A tyrosine on one of the target's helices lies where the two chains of this antibody Fv meet, touched by the third CDR loop of each. The target is the ATPase component of an ABC-type multidrug transport system from Dictyoglomus thermophilum.

Target sequence: MGGERNLYTRLSAIENLEYFADLYGVPYKNRKEKIKELLEIVGLPSNRLKDKVETYSKGMKQKLQIARGLINDPEIIFLDEPTIGLDPIGAREIRNIIKRLKNMKKPLFLRVITCRK

Starting design: VH: EVQLQESGPSLVKPSQTLSLTCSVTGDSATYLPLSWIRKFPGNKLEYMGYITSLGNTDYHPSLKSRISITRDTSKNQHYLQLSSVTTEDTATYYCANLGGIYWGEGTLVTVSA VL: DIVLTQSPATLSVTPGDSVSLSCRASQSIDKYLHWYQQKSHESPRLLIKYASQRLSGIPSRFSGSGSGTDFTLSINSVETEDFGMYFCQQDDGNSFTFGGGTKLEIK

Modelled complex:
Amino acid sequence: MGGERNLYTRLSAIENLEYFADLYGVPYKNRKEKIKELLEIVGLPSNRLKDKVETYSKGMKQKLQIARGLINDPEIIFLDEPTIGLDPIGAREIRNIIKRLKNMKKPLFLRVITCRK
Amino acid sequence: EVQLQESGPSLVKPSQTLSLTCSVTGDSATYLPLSWIRKFPGNKLEYMGYITSLGNTDYHPSLKSRISITRDTSKNQHYLQLSSVTTEDTATYYCANLGGIYWGEGTLVTVSA
Amino acid sequence: DIVLTQSPATLSVTPGDSVSLSCRASQSIDKYLHWYQQKSHESPRLLIKYASQRLSGIPSRFSGSGSGTDFTLSINSVETEDFGMYFCQQDDGNSFTFGGGTKLEIK
Repeated sequence: MGGERNLYTRLSAIENLEYFADLYGVPYKNRKEKIKELLEIVGLPSNRLKDKVETYSKGMKQKLQIARGLINDPEIIFLDEPTIGLDPIGAREIRNIIKRLKNMKKPLFLRVITCRK
Repeated sequence: EVQLQESGPSLVKPSQTLSLTCSVTGDSATYLPLSWIRKFPGNKLEYMGYITSLGNTDYHPSLKSRISITRDTSKNQHYLQLSSVTTEDTATYYCANLGGIYWGEGTLVTVSA
Repeated sequence: DIVLTQSPATLSVTPGDSVSLSCRASQSIDKYLHWYQQKSHESPRLLIKYASQRLSGIPSRFSGSGSGTDFTLSINSVETEDFGMYFCQQDDGNSFTFGGGTKLEIK
């Protein structure tokens, strides 16, 4: 997936996840709660969730890309260079999110791909 | 499961405003980002625009001056208005969710004098 | 604006033939291309998303390939139920555009 560049920058984080949920056939029942949970897991501030993604920092866009990758409850997610282009604080935040995802109850295999082969 | 149904007049005179309704049933319509698409005679499709769950809209550039997509969340209905129509606006009009999984049946609108 | 050009405009085939439908983008759209089928008197039906990902319930005789500017929908051994219009559609993150369509008809 070309994750980083597929965000709809004129849409908010909520609206982006709604679009991808539609495309992946995620049931409308419980969809709102699922989107809310994913956005909290990746640490996007609740006061930014309705802002257009074009106003997001690179780190915020990366958090949203991770949430997008989880929308259809995958067993395995590949993150292609998830900290590339982030300052040290942003990179640490992303690494902490990845650790949190690996520790969740659902079976989730997370492989950090430092370069795409 | 979501079901979509278009409704409105089948005949509109040139220079008038075309007004259609998309009724949404099933799961909550307030979270359904919804788009309008039309199919011209000759089997050409045009993506007209969409409205998000937050009420934000985006329109095809060629229609921007004439189109309005709105909604009434209390009625689970979405509305298309296209002003100043000509015979070139004759088409079958569809509403669909933004991801293109659920479509209405379509409604033919003819613009003629 | 991104223009999608589909060719041929019409394919006339016999059931059992294998066919390929082309969609070309005016600029690179990576893999952000989707394929729809529309039979007479029916609404469009999404077949393939992201160039090659077949939706659940779509027969395995349908496949998609390509990236960048050149994309192909292949139907291996066309069945009588496959006749109709086929459209490609791009969503590059900022716009949604349909191709002009290919009509698949019985010879």

Every complex described here is a model, and every binding outcome is predicted from those models rather than measured. Binder residues carry VH or VL and are numbered sequentially along each chain; residues without a chain label belong to the target.

That tyrosine is Tyr19. At the start, VH Leu98 and VL Phe96 rest against it, and VL Asp91 hydrogen-bonds to both it and Tyr8. VH also covers the acidic Glu15, Glu18 and Asp22 and reaches Tyr28, while VL covers Asn6, Leu23 and Tyr24. Each round edits the baseline, the best design so far.

Round 1 puts asparagine in place of VL Tyr32, a CDR-L1 residue that lies against Asn6 and hydrogen-bonds to it. Introduced into this binder, the edit is predicted to improve binding. The asparagine only grazes Arg5 and Asn6, but VL Asp91 now packs against Tyr19. A smaller side chain may let VL settle closer to the center of the site. The edit joins the baseline.

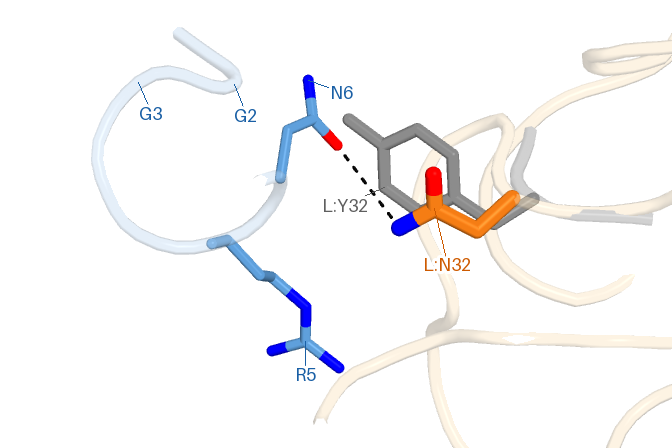
Asparagine (orange) in place of VL Tyr32 (gray), with target Arg5 and Asn6 in blue. These views use one predicted model apiece and draw its polar contacts as dashes; some don't hold up in repeat predictions, and the text doesn't count them.

Round 2 tries tyrosine in place of VH Gly99, in CDR-H3, where the glycine brushes Tyr19, Asp22 and Leu23. This yields a binder expected to grip the target far less firmly than the baseline. No reliable pose emerges. The loop probably runs too close to the target helix to admit a ring, and the glycine stays.

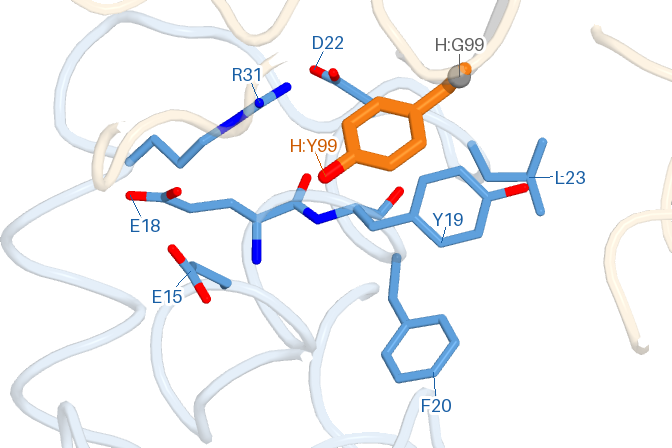
Tyrosine in place of VH Gly99, laid onto the earlier pose beside target Tyr19, Asp22 and Leu23.

Round 3 puts methionine in place of VH Asn97, whose amide hydrogen-bonds to Tyr28 from CDR-H3. The edit greatly weakens predicted binding and is dropped. The model cannot place this binder with confidence. A longer, nonpolar chain plausibly fits poorly in the polar space by Asp22 and Tyr28.

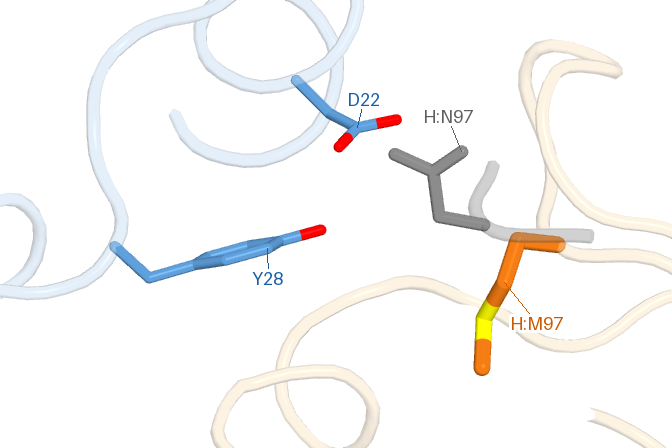
Methionine in place of VH Asn97, with target Asp22 and Tyr28.

Round 4 combines proline in place of VH Gly99, valine in place of VH Ile101 and serine in place of VL Arg54. Both CDR-H3 residues lightly touch Asp22 and Leu23, and the glycine also skims Tyr19; the CDR-L2 arginine has no consistent contact. With these edits, the binder is predicted to bind far worse, so none is kept. Its pose is uncertain. Proline could distort the loop, but this round alone cannot separate the edits.

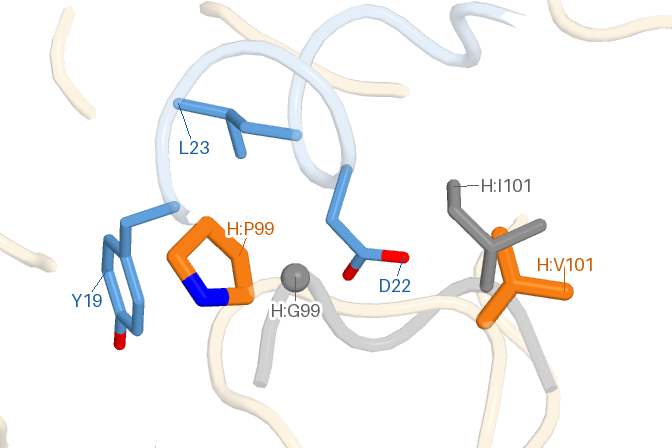
Proline in place of VH Gly99 and valine in place of VH Ile101, with target Tyr19, Asp22 and Leu23.

Round 5 brings asparagine in place of VH Thr30, alanine in place of VH Ser53 and valine in place of VH Leu98. The CDR-H1 threonine has no stable partner, the CDR-H2 serine hydrogen-bonds to Glu18, and the CDR-H3 leucine leans on Tyr19. The computed verdict: probable impairment, and a large one. There is no dependable pose to inspect. Losing the serine's hydroxyl or the leucine's reach could each be costly, though neither is isolated. The baseline stands.

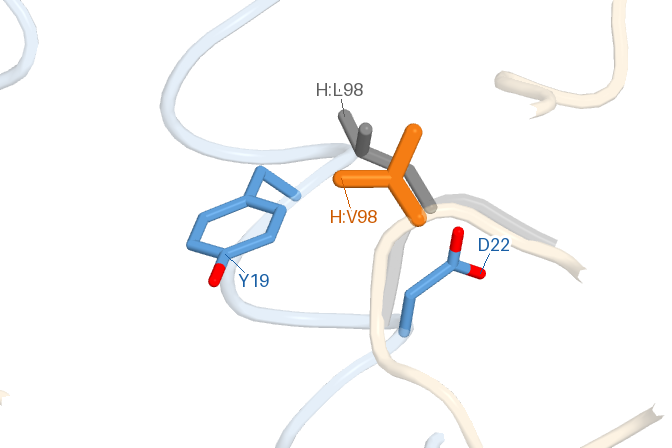
Valine in place of VH Leu98, laid onto the earlier pose beside target Tyr19 and Asp22.

Round 6 tries leucine in place of VH Asn97, the hydrogen-bond partner of Tyr28. In this binder, the edit is predicted to impair binding severely. Again the complex has no trustworthy arrangement. Leucine is close to asparagine in shape, so its failure alongside methionine suggests that polarity matters here, perhaps together with compactness. The asparagine remains.

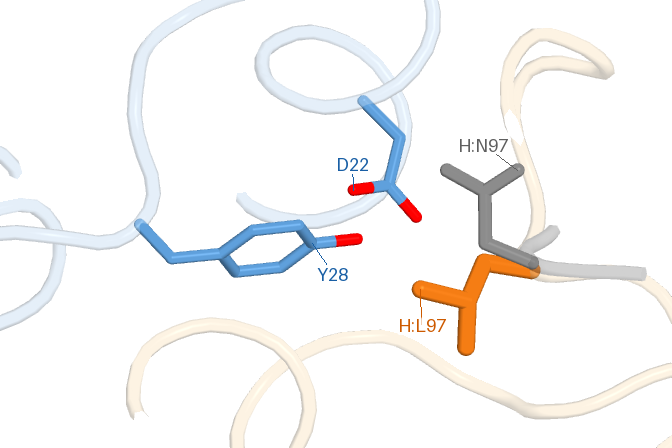
Leucine in place of VH Asn97, laid onto the earlier pose beside target Asp22 and Tyr28.

Round 7 tests proline in place of VH Gly99 by itself, at the spot that skims Tyr19, Asp22 and Leu23. The resulting binder has a far weaker modeled grip than the baseline and is discarded. It finds no convincing pose, and proline alone is thus enough to account for round 4. Since tyrosine also fails, the loop probably needs glycine's small size, its backbone freedom, or both.

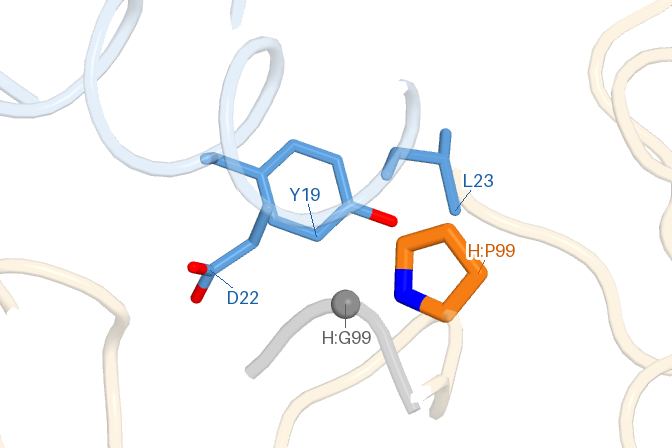
Proline in place of VH Gly99, laid onto the earlier pose beside target Tyr19, Asp22 and Leu23.

Round 8 puts tyrosine in place of VL Asp92, a CDR-L3 residue with no lasting target contact. The edit strengthens predicted binding and is carried forward. The tyrosine only brushes Arg10. Elsewhere, VL Gln53 gains a hydrogen bond to Tyr24, VH Asp58 loses its salt bridge to Arg10, and VL Tyr50 gives up both its packing against Tyr24 and a hydrogen bond to Arg68. These contacts do not explain the gain.

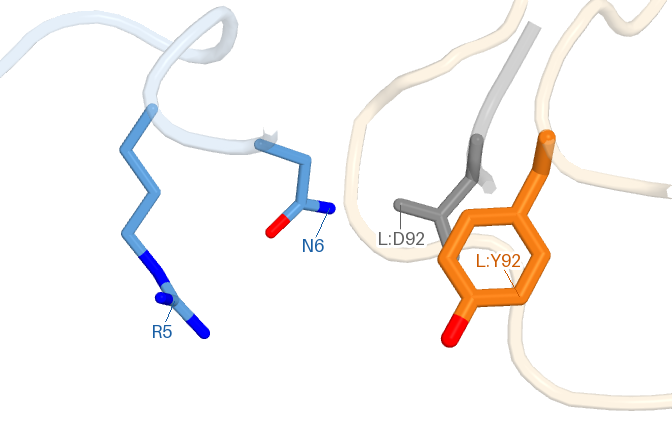
Tyrosine in place of VL Asp92, with target Arg5 and Asn6.

Round 9 tries leucine in place of VL Phe96, the CDR-L3 ring that sits against Tyr19. If this edit is made, the binder is expected to bind far worse. Leucine makes no consistent target contact. The hydrogen bonds from VL Tyr50 to Tyr8 and from VL Gln53 to Tyr24 disappear, although VL Lys49 gains one to the Leu23 backbone. Leucine seems to lack the reach and flat face needed to support Tyr19, and phenylalanine is retained.

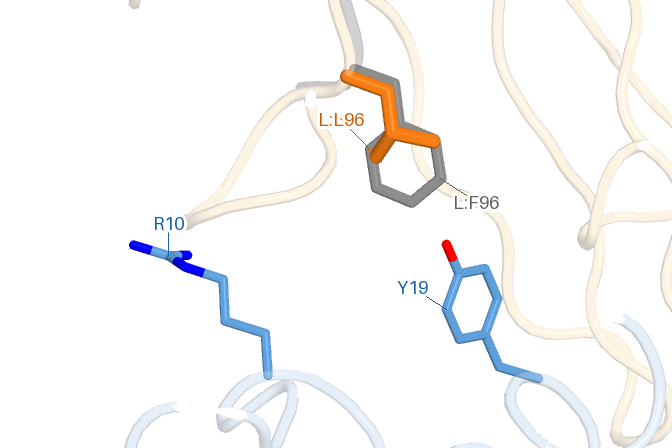
Leucine in place of VL Phe96, with target Arg10 and Tyr19.

Round 10 puts asparagine in place of VL Asp91, which hydrogen-bonds to and packs against Tyr8 and Tyr19 from CDR-L3. The prediction for this edit: probable impairment. Asparagine still bonds to both tyrosines and adds a backbone hydrogen bond with Tyr8, but no longer packs against that ring. The bonds of VL Tyr50, VL Gln53 and VL Lys49 shift as in round 9, and VH Asn56 gains packing against Glu15. A charged carboxylate may accept hydrogen bonds from tyrosine hydroxyls better than an amide does. The aspartate stays.

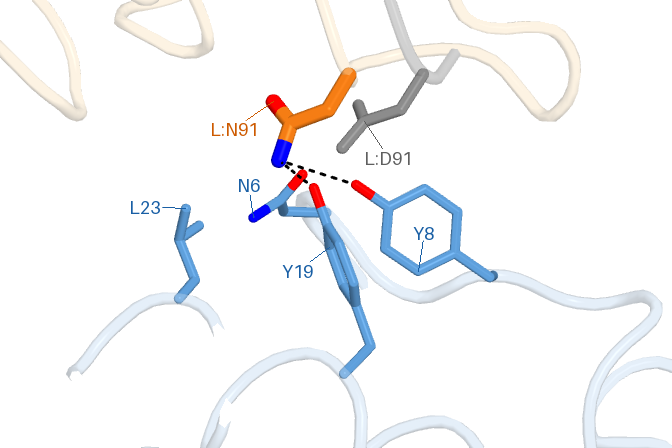
Asparagine in place of VL Asp91, with target Asn6, Tyr8, Tyr19 and Leu23.

Round 11 combines lysine in place of VH Ile101, tyrosine in place of VL Asn32 and methionine in place of VL Phe96. In the current baseline, the isoleucine grazes Asp22 and Leu23, the asparagine hydrogen-bonds to Tyr8, and the phenylalanine rests on Tyr19. Introduced together, the edits sharply impair predicted binding and are set aside.

The lysine bonds to the backbone of Asp22 and Leu23 and lies along Leu23. The tyrosine packs against Asn6 and Tyr8 and bonds to the Leu7 backbone, while the methionine loses touch with Tyr19. Some contacts form elsewhere, but VH Asn97 releases Tyr28, and the backbones of VH Leu98 and VH Gly99 release Asp22. Rounds 1 and 9 make both VL edits suspect, and the lysine's own effect is unknown.

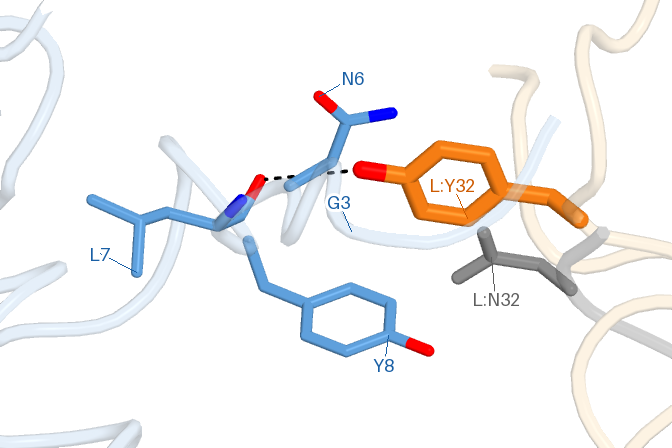
Tyrosine in place of VL Asn32, with target Asn6, Leu7 and Tyr8.

Round 12 tries tryptophan in place of VH Leu34, a CDR-H1 residue that does not steadily engage the target. This gives a binder predicted to hold the target far less firmly than the baseline, so the leucine is kept. Tryptophan does not engage the target either. VH Leu98 loses its backbone bond to Asp22 and VL Gln53 its bond to Tyr24, while VH Asn97 bonds to Asp22 and VL Lys49 to the Leu23 backbone. The effect is probably indirect, with the bulky ring crowding VH and displacing its loops.

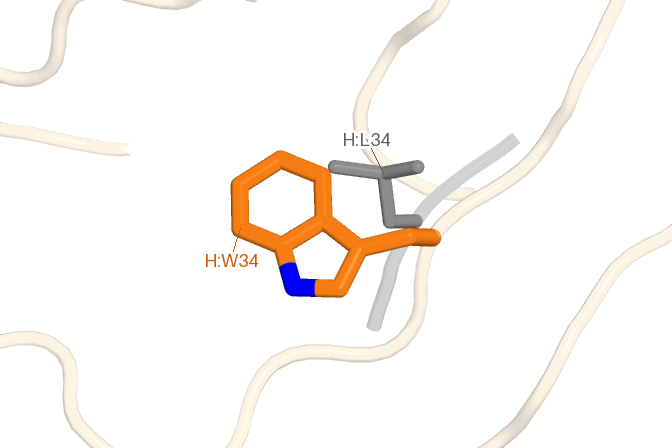
Tryptophan in place of VH Leu34, with no target residue near enough to be drawn.

Round 13 puts glutamate in place of VL Gln53, the CDR-L2 hydrogen-bond partner of Tyr24. The edit leaves predicted binding about unchanged. Glutamate keeps the bond, presumably because either side chain offers an acceptor oxygen at the same reach. The baseline retains glutamine.

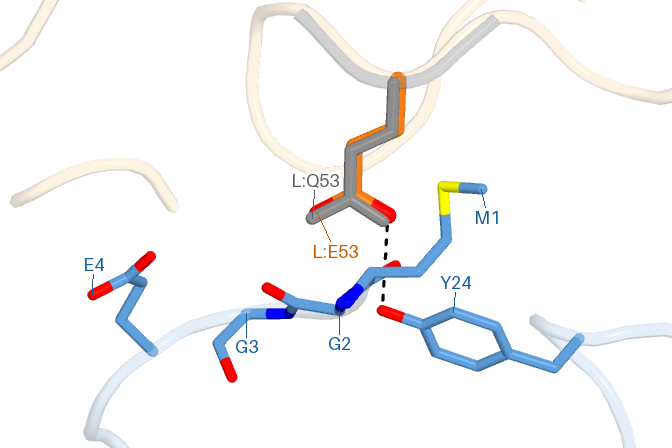
Glutamate in place of VL Gln53, with target Tyr24 and Met1 through Glu4.

Round 14 brings serine in place of VL Asp30, leucine in place of VL Asn32 and threonine in place of VL Lys49. In CDR-L1, the aspartate skims Arg5 and Asn6 and the asparagine bonds to Tyr8; the framework lysine lies against Leu23 and Tyr24. If these edits are made, the binder is expected to bind far worse. No credible pose results. Leucine cannot make the amide's hydrogen bond and threonine lacks lysine's reach, but the blame cannot be assigned. None is adopted.

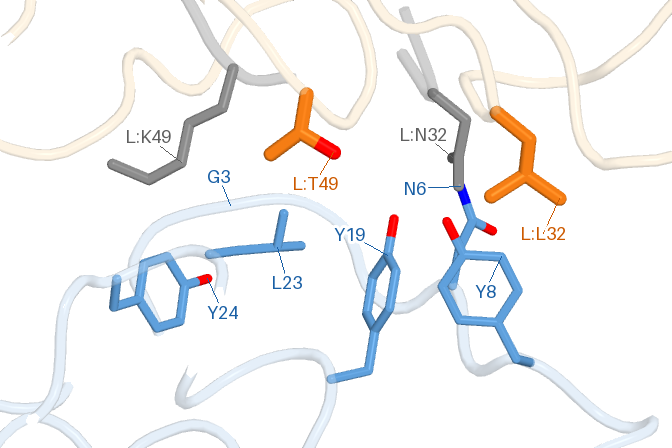
Threonine in place of VL Lys49 and leucine in place of VL Asn32, with target Tyr8, Tyr19, Leu23 and Tyr24.

Round 15 combines histidine in place of VH Pro33, valine in place of VH Ile101 and methionine in place of VL Leu55. The CDR-H1 proline just reaches Asp22 and Tyr28, the isoleucine brushes Asp22 and Leu23, and the CDR-L2 leucine has no regular contact. The computed verdict on the set: probable improvement.

The histidine hydrogen-bonds to the Glu15 backbone and nestles against Glu15, Glu18 and Tyr19, while the valine and methionine both pack against Leu23. VH Asp58 regains its salt bridge to Arg10, VH Asp27 meets Tyr28, and VL Lys49 bonds to Tyr19. The CDR-H3 hydrogen bonds to Tyr28 and Asp22 are lost. A polar ring against the acidic helix and closer nonpolar packing around Leu23 may outweigh that loss, though no single edit can be credited. All three enter the baseline.

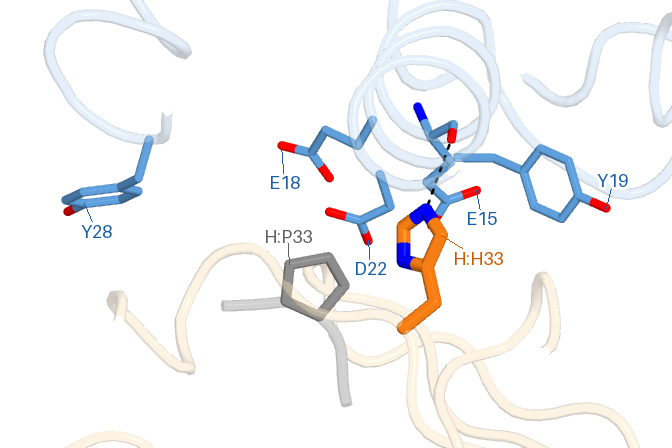
Histidine in place of VH Pro33, with target Glu15, Glu18, Tyr19, Asp22 and Tyr28.

This baseline is the best design overall, with a confidently modeled interface and far better predicted binding than the start. It carries VH His33, VH Val101, VL Asn32, VL Met55 and VL Tyr92.

Final design: VH: EVQLQESGPSLVKPSQTLSLTCSVTGDSATYLHLSWIRKFPGNKLEYMGYITSLGNTDYHPSLKSRISITRDTSKNQHYLQLSSVTTEDTATYYCANLGGVYWGEGTLVTVSA VL: DIVLTQSPATLSVTPGDSVSLSCRASQSIDKNLHWYQQKSHESPRLLIKYASQRMSGIPSRFSGSGSGTDFTLSINSVETEDFGMYFCQQDYGNSFTFGGGTKLEIK

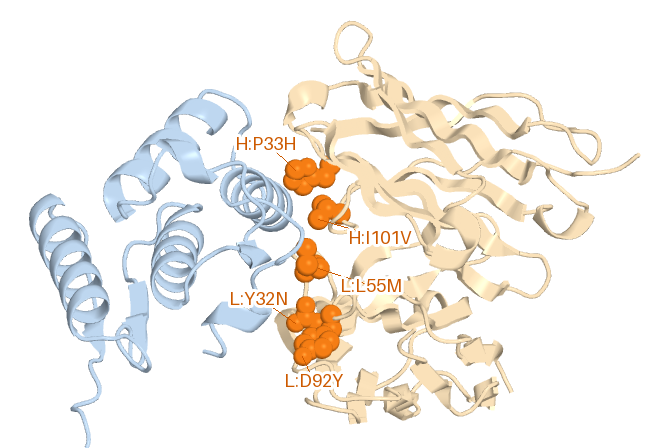
The whole final complex, with the target pale blue, the binder pale orange and the side chains that differ from the start as orange spheres.

The predictions favor a binder that encloses Tyr19 and Tyr8. They prefer a carboxylate at VL 91, asparagine over tyrosine at VL 32, and an aromatic ring at VL 96, although that ring is not among the final model's steady contacts. In that model, VH His33, VH Leu98 and VL Lys49 surround Tyr19, while VL Tyr50 and VL Asp91 hold Tyr8. Leu23 takes aliphatic packing from VH Val101, VL Met55 and VL Lys49. The acidic Glu15 and Glu18 take small hydrogen-bond donors at VH 52, 53 and 56, Arg10 pairs with VH Asp58, and CDR-H1 covers Tyr28, though none of these contacts is tested alone. At the edge, tyrosine is favored over aspartate at VL 92, and either glutamine or glutamate serves at VL 53.

The predictions also favor keeping glycine at VH 99 and a compact polar side chain at VH 97. They argue against tyrosine or proline at VH 99, nonpolar chains at VH 97, an aliphatic residue at VL 96 and a large ring at VH 34, even though that position makes no steady contact with the target.